Engineer: The target is a bacterial lipoyl-binding domain-containing protein: MNYIGTIGEKEVKVTVRETGVARYSVTIDGQEHLVDAHHVQSSVWSVLYGDASFEVDVQGKKDEEFEVLIAGDCYKFTLMNEQRKAMVRSGGKGAAGKAMVASPMPGKVVKLLVTVGEKVKADQGVIVVEAMKMENELKAAVTGTVKEIFVKEGEIVESGAKLLLVG

The starting design is a 79-residue minibinder: RRLELNAPRSAFAGKPDEVWREGVHRMHELVREFRQRLRALGLPGDEAARRALIAFLRERLPDLEEAGVPIDSLIHEVN

Predicted complex (target, then binder):
Amino acid sequence: MNYIGTIGEKEVKVTVRETGVARYSVTIDGQEHLVDAHHVQSSVWSVLYGDASFEVDVQGKKDEEFEVLIAGDCYKFTLMNEQRKAMVRSGGKGAAGKAMVASPMPGKVVKLLVTVGEKVKADQGVIVVEAMKMENELKAAVTGTVKEIFVKEGEIVESGAKLLLVG
Amino acid sequence: RRLELNAPRSAFAGKPDEVWREGVHRMHELVREFRQRLRALGLPGDEAARRALIAFLRERLPDLEEAGVPIDSLIHEVN
Repeated sequence: MNYIGTIGEKEVKVTVRETGVARYSVTIDGQEHLVDAHHVQSSVWSVLYGDASFEVDVQGKKDEEFEVLIAGDCYKFTLMNEQRKAMVRSGGKGAAGKAMVASPMPGKVVKLLVTVGEKVKADQGVIVVEAMKMENELKAAVTGTVKEIFVKEGEIVESGAKLLLVG
Repeated sequence: RRLELNAPRSAFAGKPDEVWREGVHRMHELVREFRQRLRALGLPGDEAARRALIAFLRERLPDLEEAGVPIDSLIHEVN
């Protein structure tokens, strides 16, 4: 799971992978940290990192803000799923955070690179359209799941034709 | 002022890693329960509260006590 976090004005890339029951690999700006985290109750967690233990109170606030209390000290940061961050940066939101891949020109669908239900990343190639004797690889605008494919291989499409939906 | 559990890996020297990990998680659960009871009674943290928490933990963690985990040394008063 990939996130973009902000501490003050500095943006950091955070990747989280569950490596076992209540065990996580957390990579922050390319540096891996191994964490054991056990839910105690409500917003309170028992956390082990390195050779140390922590009692941690995690409160989610509005707009992806978090406040974390450790031994009476409060730490504030934002953390946003990479997919949601990309949609916010692109300006307008589509309904339900979905993004349509449409043909920029008339052409022939040469190949579908993905299937319905497949997870795709932003800028991942999803369909190839031949136009003007060139193959054009069209890419997903957002990270998400292929919700629907409107065309078949070999189909002739017009400029603006809906090809597939990622959501 | 508050009581904090500080249970580093070194306090469990010679014990399997899982004993440390599970033991710490169990202790945090008990510390949270104790704090809720103390708050309901309206008593502030002090040395008497520290001793009471240690007794509470020992009563509920006989396996760690028998294993030689120094429970009394893991509870600290902090600002």

How does it sit?

Analyst: Every structure and effect here is computed, not measured, with each outcome resting on how a predicted interface is rated. The binder lays its first helix across the target's strands. Binder W20, R21, V24 and H25 gather around target L48, while H25 and H28 hydrogen-bond to target S46. Binder E18, R21 and R35 form salt bridges with target R23, D36 and E55, respectively. Alongside, a binder loop makes backbone hydrogen bonds, from A7 to target S53 and from R9 to target D51. This design is our first baseline.

Engineer: What does R21→N do? That arginine pairs with target D36 and rests on L48, but also lies near the positive R23.

Analyst: It is predicted to weaken binding. Asparagine keeps the L48 contact and hydrogen-bonds to D36, but the salt bridge is gone. That charge pair seems worth more than relief from the repulsion with R23, so R21 stays.

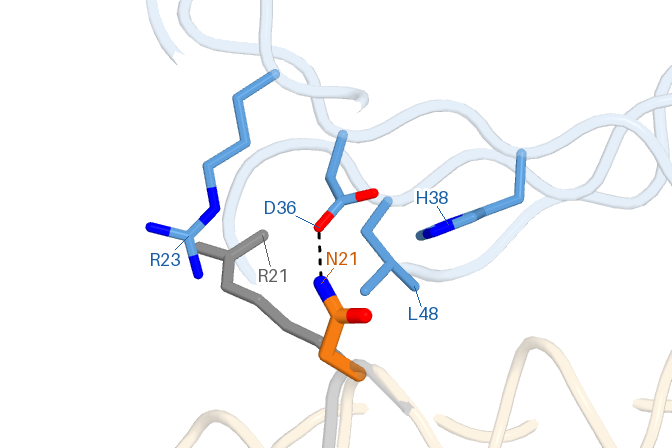
Binder R21→N near target R23, D36, H38 and L48, with the old side chain gray, the new one orange and target residues blue. Throughout, dashed lines are the polar contacts of just the one model drawn; the text counts only contacts that most of the models share.

Engineer: How about K15→Y, R32→Y and L74→G together? Helix residue R32 lies against target V40, Q41 and V44, while the other two sit in loops without lasting target contact.

Analyst: Predicted affinity rises, and this candidate becomes the baseline. Y32 covers the same patch, and Y15 and G74 make no lasting contact either. Binder N6 gains packing against target S53 and F54 and a hydrogen bond to the E55 backbone, while binder Q36 loses its bond to target Q41. An aromatic ring plausibly suits the valines better than a charged chain does, but no swap can be credited alone.

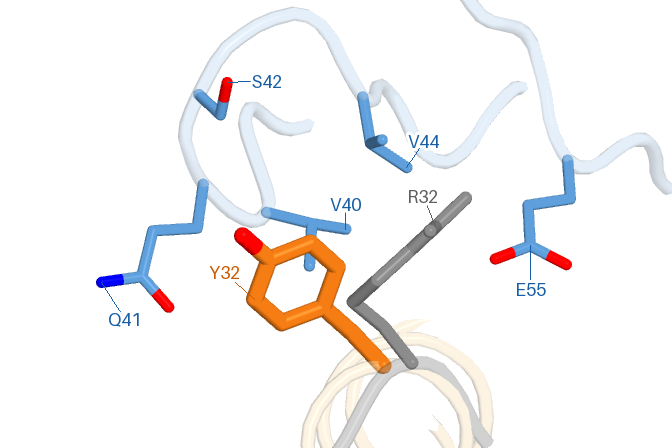
Binder R32→Y beside target V40, Q41, S42, V44 and E55.

Engineer: In the helix, E29 hydrogen-bonds to target H38 and touches both H38 and V40. What if it is shortened, E29→D?

Analyst: That is predicted to be tolerated, with no real change, so the baseline keeps E29. Aspartate still bonds to H38 and leans on it but no longer reaches V40, a contact that appears dispensable here.

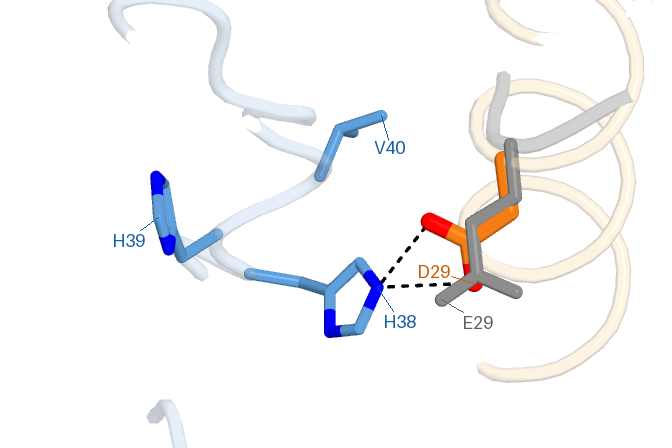
Binder E29→D with target H38, H39 and V40.

Engineer: Take R2→Q, E29→P and V78→I. R2, in the first strand, has no stable contact, E29 meets target H38 and V40, and V78, in the second strand, touches target A71.

Analyst: The modelled interface deteriorates sharply, and the candidate is dropped. Q2 remains uninvolved and I78 still touches A71. P29 keeps only V40, and binder N6 loses its contacts. Proline lacks the backbone NH that a helix relies on, which makes it the likeliest culprit, though the swaps are not separated.

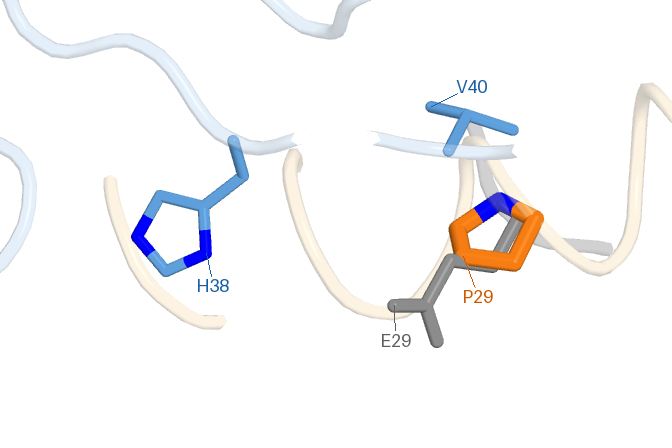
Binder E29→P next to target H38 and V40.

Engineer: Helix residue V31 only grazes target E55. What happens with V31→M?

Analyst: Predicted affinity is essentially unchanged, and V31 stays. The longer methionine does lie against E55, but a nonpolar chain probably gains little from meeting a charged one.

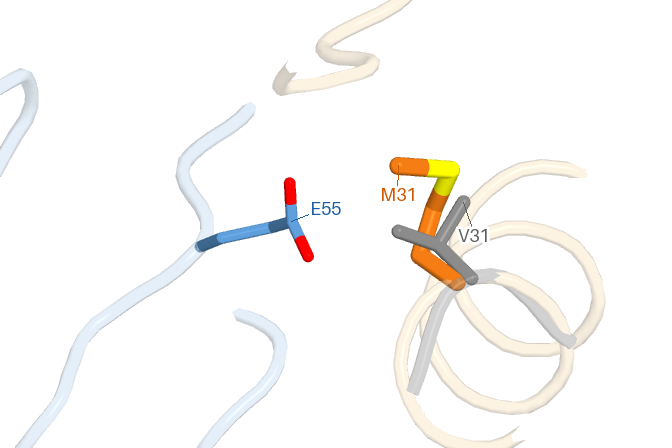
Binder V31→M and target E55.

Engineer: E4, in the first strand, touches target E55, which puts like charges together. What about E4→W?

Analyst: It is computed to be unfavorable, so it is not kept. Tryptophan rests on target A71 instead of E55, and the N6 contacts disappear. The bulky ring may fit this edge poorly, whatever is gained by removing the charge.

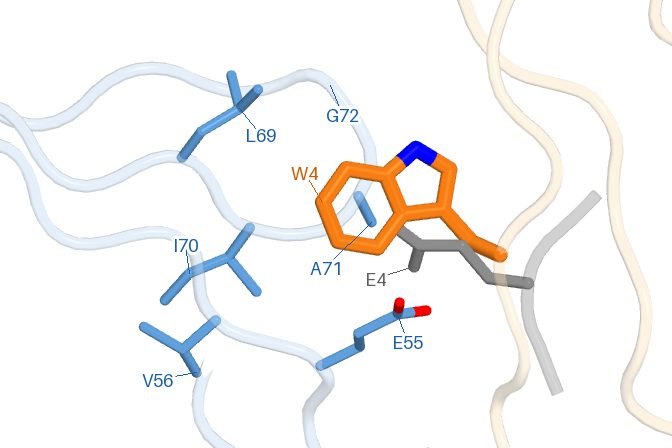
Binder E4→W among target E55, V56, L69, I70, A71 and G72.

Engineer: Consider N6→H, W20→F and I71→F. Loop residue N6 contacts target S53, F54 and the E55 backbone, W20 covers target L48, D51 and A52, and the binder's I71 has no regular contact.

Analyst: The combination is predicted to be damaging, and the baseline stands. H6 bonds to the S53 backbone and touches F54, E55 and A71. F20 reaches only L48, F71 makes no regular contact, and binder V24 loses touch with S53. The smaller ring at position 20 could explain the loss by covering less surface, but the other swaps may contribute.

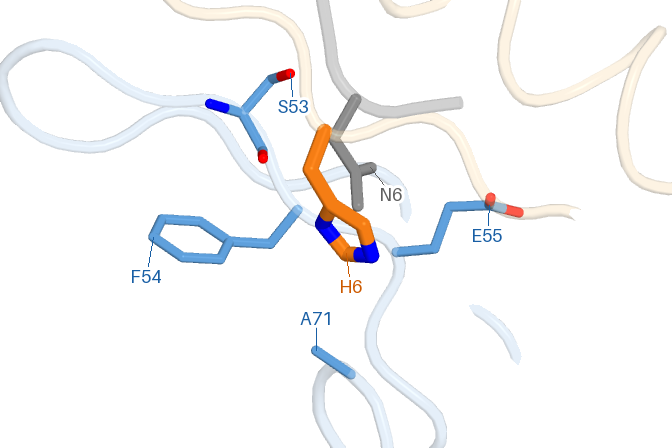
Binder N6→H with target S53, F54, E55 and A71.

Engineer: What if the charge beside target E55 is reversed, with E4→R?

Analyst: The swap is computed to be neutral, so E4 remains. Arginine only brushes E55 and A71 and forms no salt bridge, and the N6 contacts are lost. An opposite charge apparently offers little unless it is placed to pair. Together with the tryptophan result, this suggests that the repulsion is not a major liability.

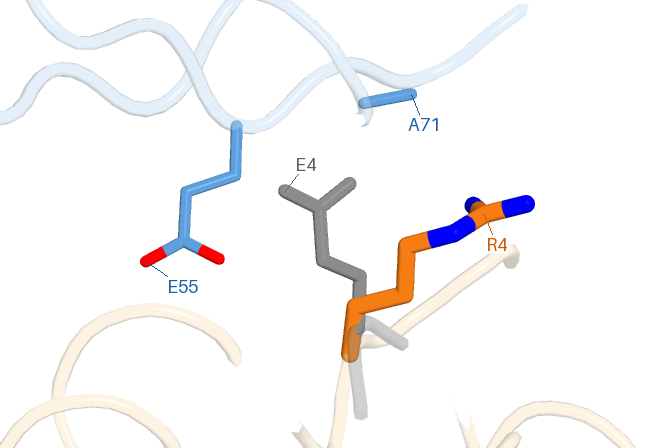
Binder E4→R near target E55 and A71.

Engineer: And V31→H, where the valine has just that glancing contact with target E55?

Analyst: Predicted affinity falls, and the baseline is unchanged. Histidine lies against E55 and hydrogen-bonds to it, and binder E4 now touches target A71. These added contacts do not explain the decline. Perhaps a rigid polar ring is harder to accommodate here than valine or flexible methionine.

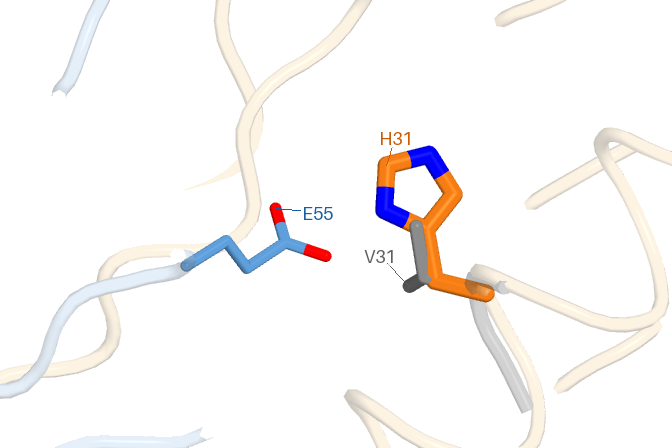
Binder V31→H by target E55, with the old binder overlaid on the new pose.

Engineer: What does E29→L do to the position that bonds to target H38 and touches V40?

Analyst: It is predicted to be tolerated, without a gain, so it is not carried forward. Leucine touches V40 alone, and the N6 contacts drop away too. Aspartate gives up V40 and leucine gives up H38, so neither contact seems essential by itself.

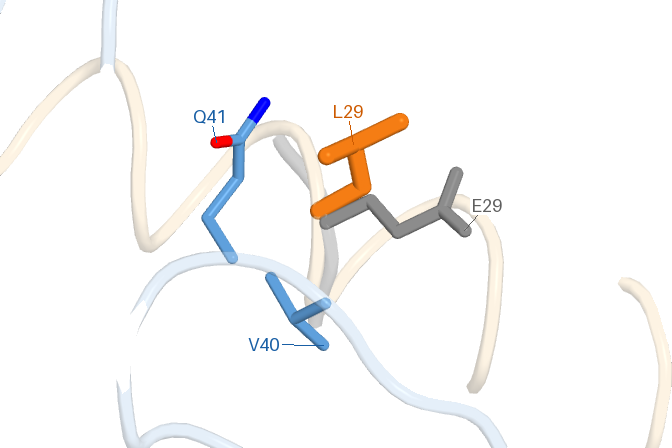
Binder E29→L near target V40 and Q41, with the old binder superimposed on the new pose.

Engineer: V19 is in the first helix and has no lasting contact with the target. How does V19→T fare?

Analyst: It is predicted to strengthen binding, and T19 joins the baseline. Threonine makes no lasting contact either, and N6 loses its contacts, so the interface does not account for the gain. A polar group of similar size might suit the local surroundings better. The N6 contacts now look like a poor guide, since they vanish in favorable, neutral and unfavorable candidates alike.

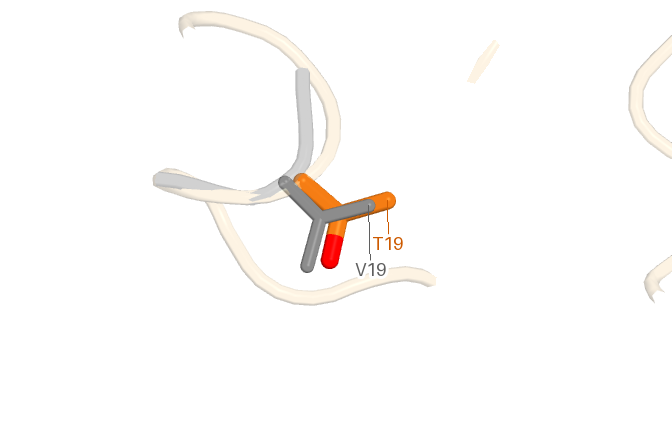
Binder V19→T, with no target residue near enough to show.

Engineer: On this baseline, E29 still meets target H38 and V40. What about E29→R?

Analyst: The modelled interface is about as good as before, and E29 is retained. Arginine touches only V40. Meanwhile, binder H25 bonds to and rests on target D36, against which R21 no longer packs. Position 29 accepts negative, nonpolar and positive side chains, which suggests that it contributes little specificity.

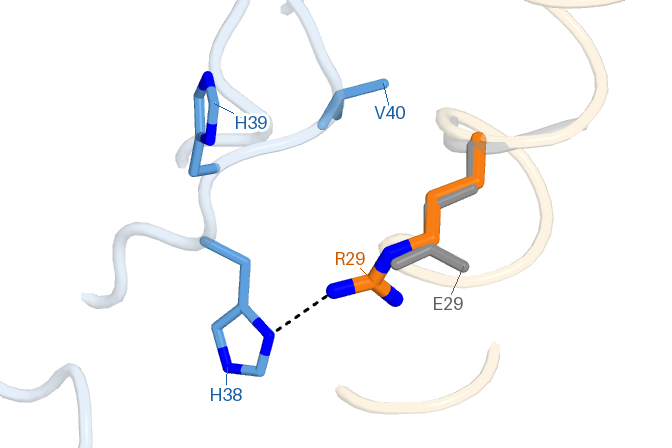
Binder E29→R with target H38, H39 and V40.

Engineer: L3, in the first strand, hardly reaches target E55. What follows from L3→E?

Analyst: It is predicted to be severely damaging and is discarded. The candidate has no reliable bound pose, so its contacts cannot be read. Leucine may help hold the strand against the rest of the binder, a nonpolar role that glutamate would fill badly. Repulsion from E55 is another possibility.

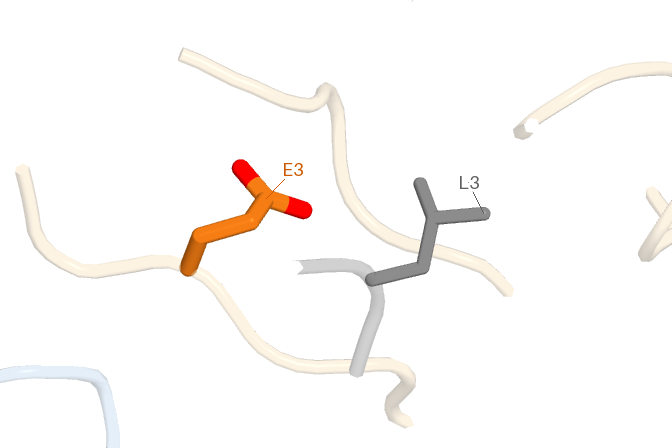
Binder L3→E, with the variant placed on the earlier design's pose and no target residue close enough to draw.

Engineer: Now take E4→Q, S10→E and L41→R. E4 lies against target E55, while S10 in the loop and L41 in the helix have no persistent target contact.

Analyst: Predicted affinity falls steeply, and none of them is kept. Q4 just skims E55 and A71, and neither E10 nor R41 engages the target. Binder H25 again picks up target D36 as R21 stops packing there, but that shift also accompanies the neutral E29→R. Since position 4 tolerates arginine, the new charges at 10 and 41 are more suspect, perhaps by disturbing the binder's fold, though no swap is isolated.

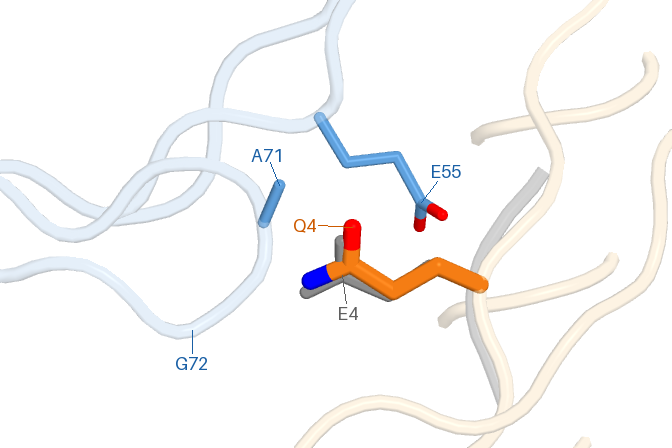
Binder E4→Q beside target E55, A71 and G72.

Engineer: Helix residue H28 hydrogen-bonds to target S46 and sits against S46, F54 and E55. What is the effect of H28→D?

Analyst: It is computed to be strongly unfavorable, so H28 stays. Aspartate keeps the bond and contact with S46, but loses the packing on F54 and E55 and brings a negative charge close to E55. Binder L5 also loses its backbone hydrogen bond to E55, while R2 gains a salt bridge there. The site probably needs the ring's packing and resists an acid, so the S46 bond alone is not enough.

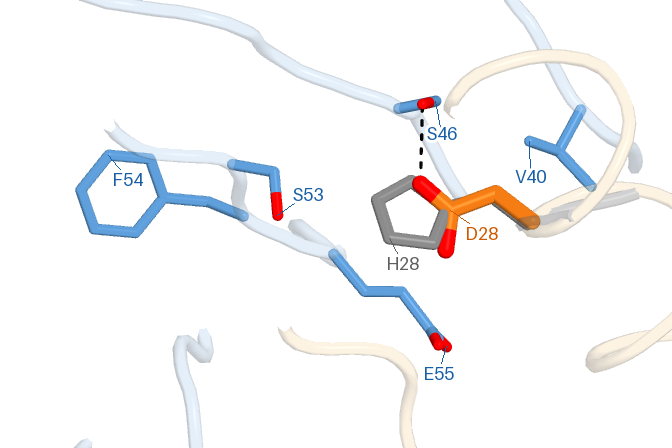
Binder H28→D amid target V40, S46, S53, F54 and E55.

Engineer: Loop residue A7 makes a backbone hydrogen bond with target S53. What about A7→L?

Analyst: Predicted affinity holds level, and A7 is kept. Leucine preserves the bond, as is reasonable for one that uses the binder's backbone. N6 returns to S53 and F54 and bonds to the F54 backbone, with no evident benefit.

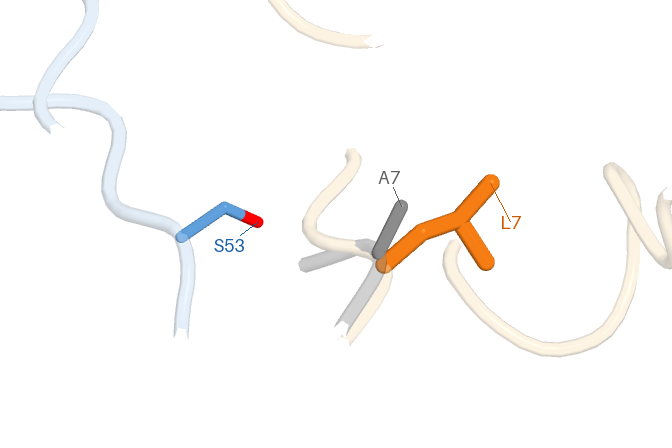
Binder A7→L next to target S53.

Engineer: Which design comes out best overall?

Analyst: The baseline carrying K15→Y, V19→T, R32→Y and L74→G. It is predicted to bind far better than the start, with a confidently modelled interface. Its sequence is: RRLELNAPRSAFAGYPDETWREGVHRMHELVYEFRQRLRALGLPGDEAARRALIAFLRERLPDLEEAGVPIDSGIHEVN

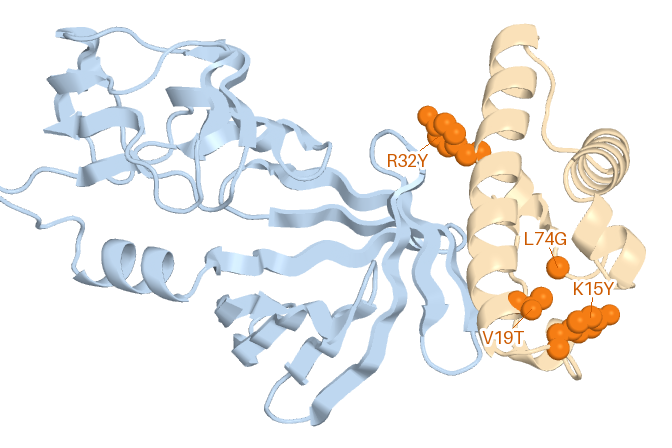
The final complex, with the target pale blue, the binder pale orange and side chains that differ from the start as orange spheres.

Engineer: So what does this target want from a binder?

Analyst: The predictions favor a helix across its strands, with a positive R21 paired to target D36 and a ring at H28 that bonds to S46 and packs against F54 and E55. The best design also covers target L48 with W20, V24 and H25, and the V40 and V44 patch with Y32, though none of these is tested alone. It keeps the salt bridges from E18 to target R23 and from R35 to E55, plus backbone bonds from L5, A7 and R9 to target E55, S53 and D51.

Positions 7 and 29 look permissive, although proline at 29 is suspect. Away from the interface, the predictions prefer threonine to valine at 19. They argue against an acid at 3 or 28, asparagine at 21, tryptophan at 4 and histidine at 31. Extra contacts around target E55 do not by themselves raise predicted affinity.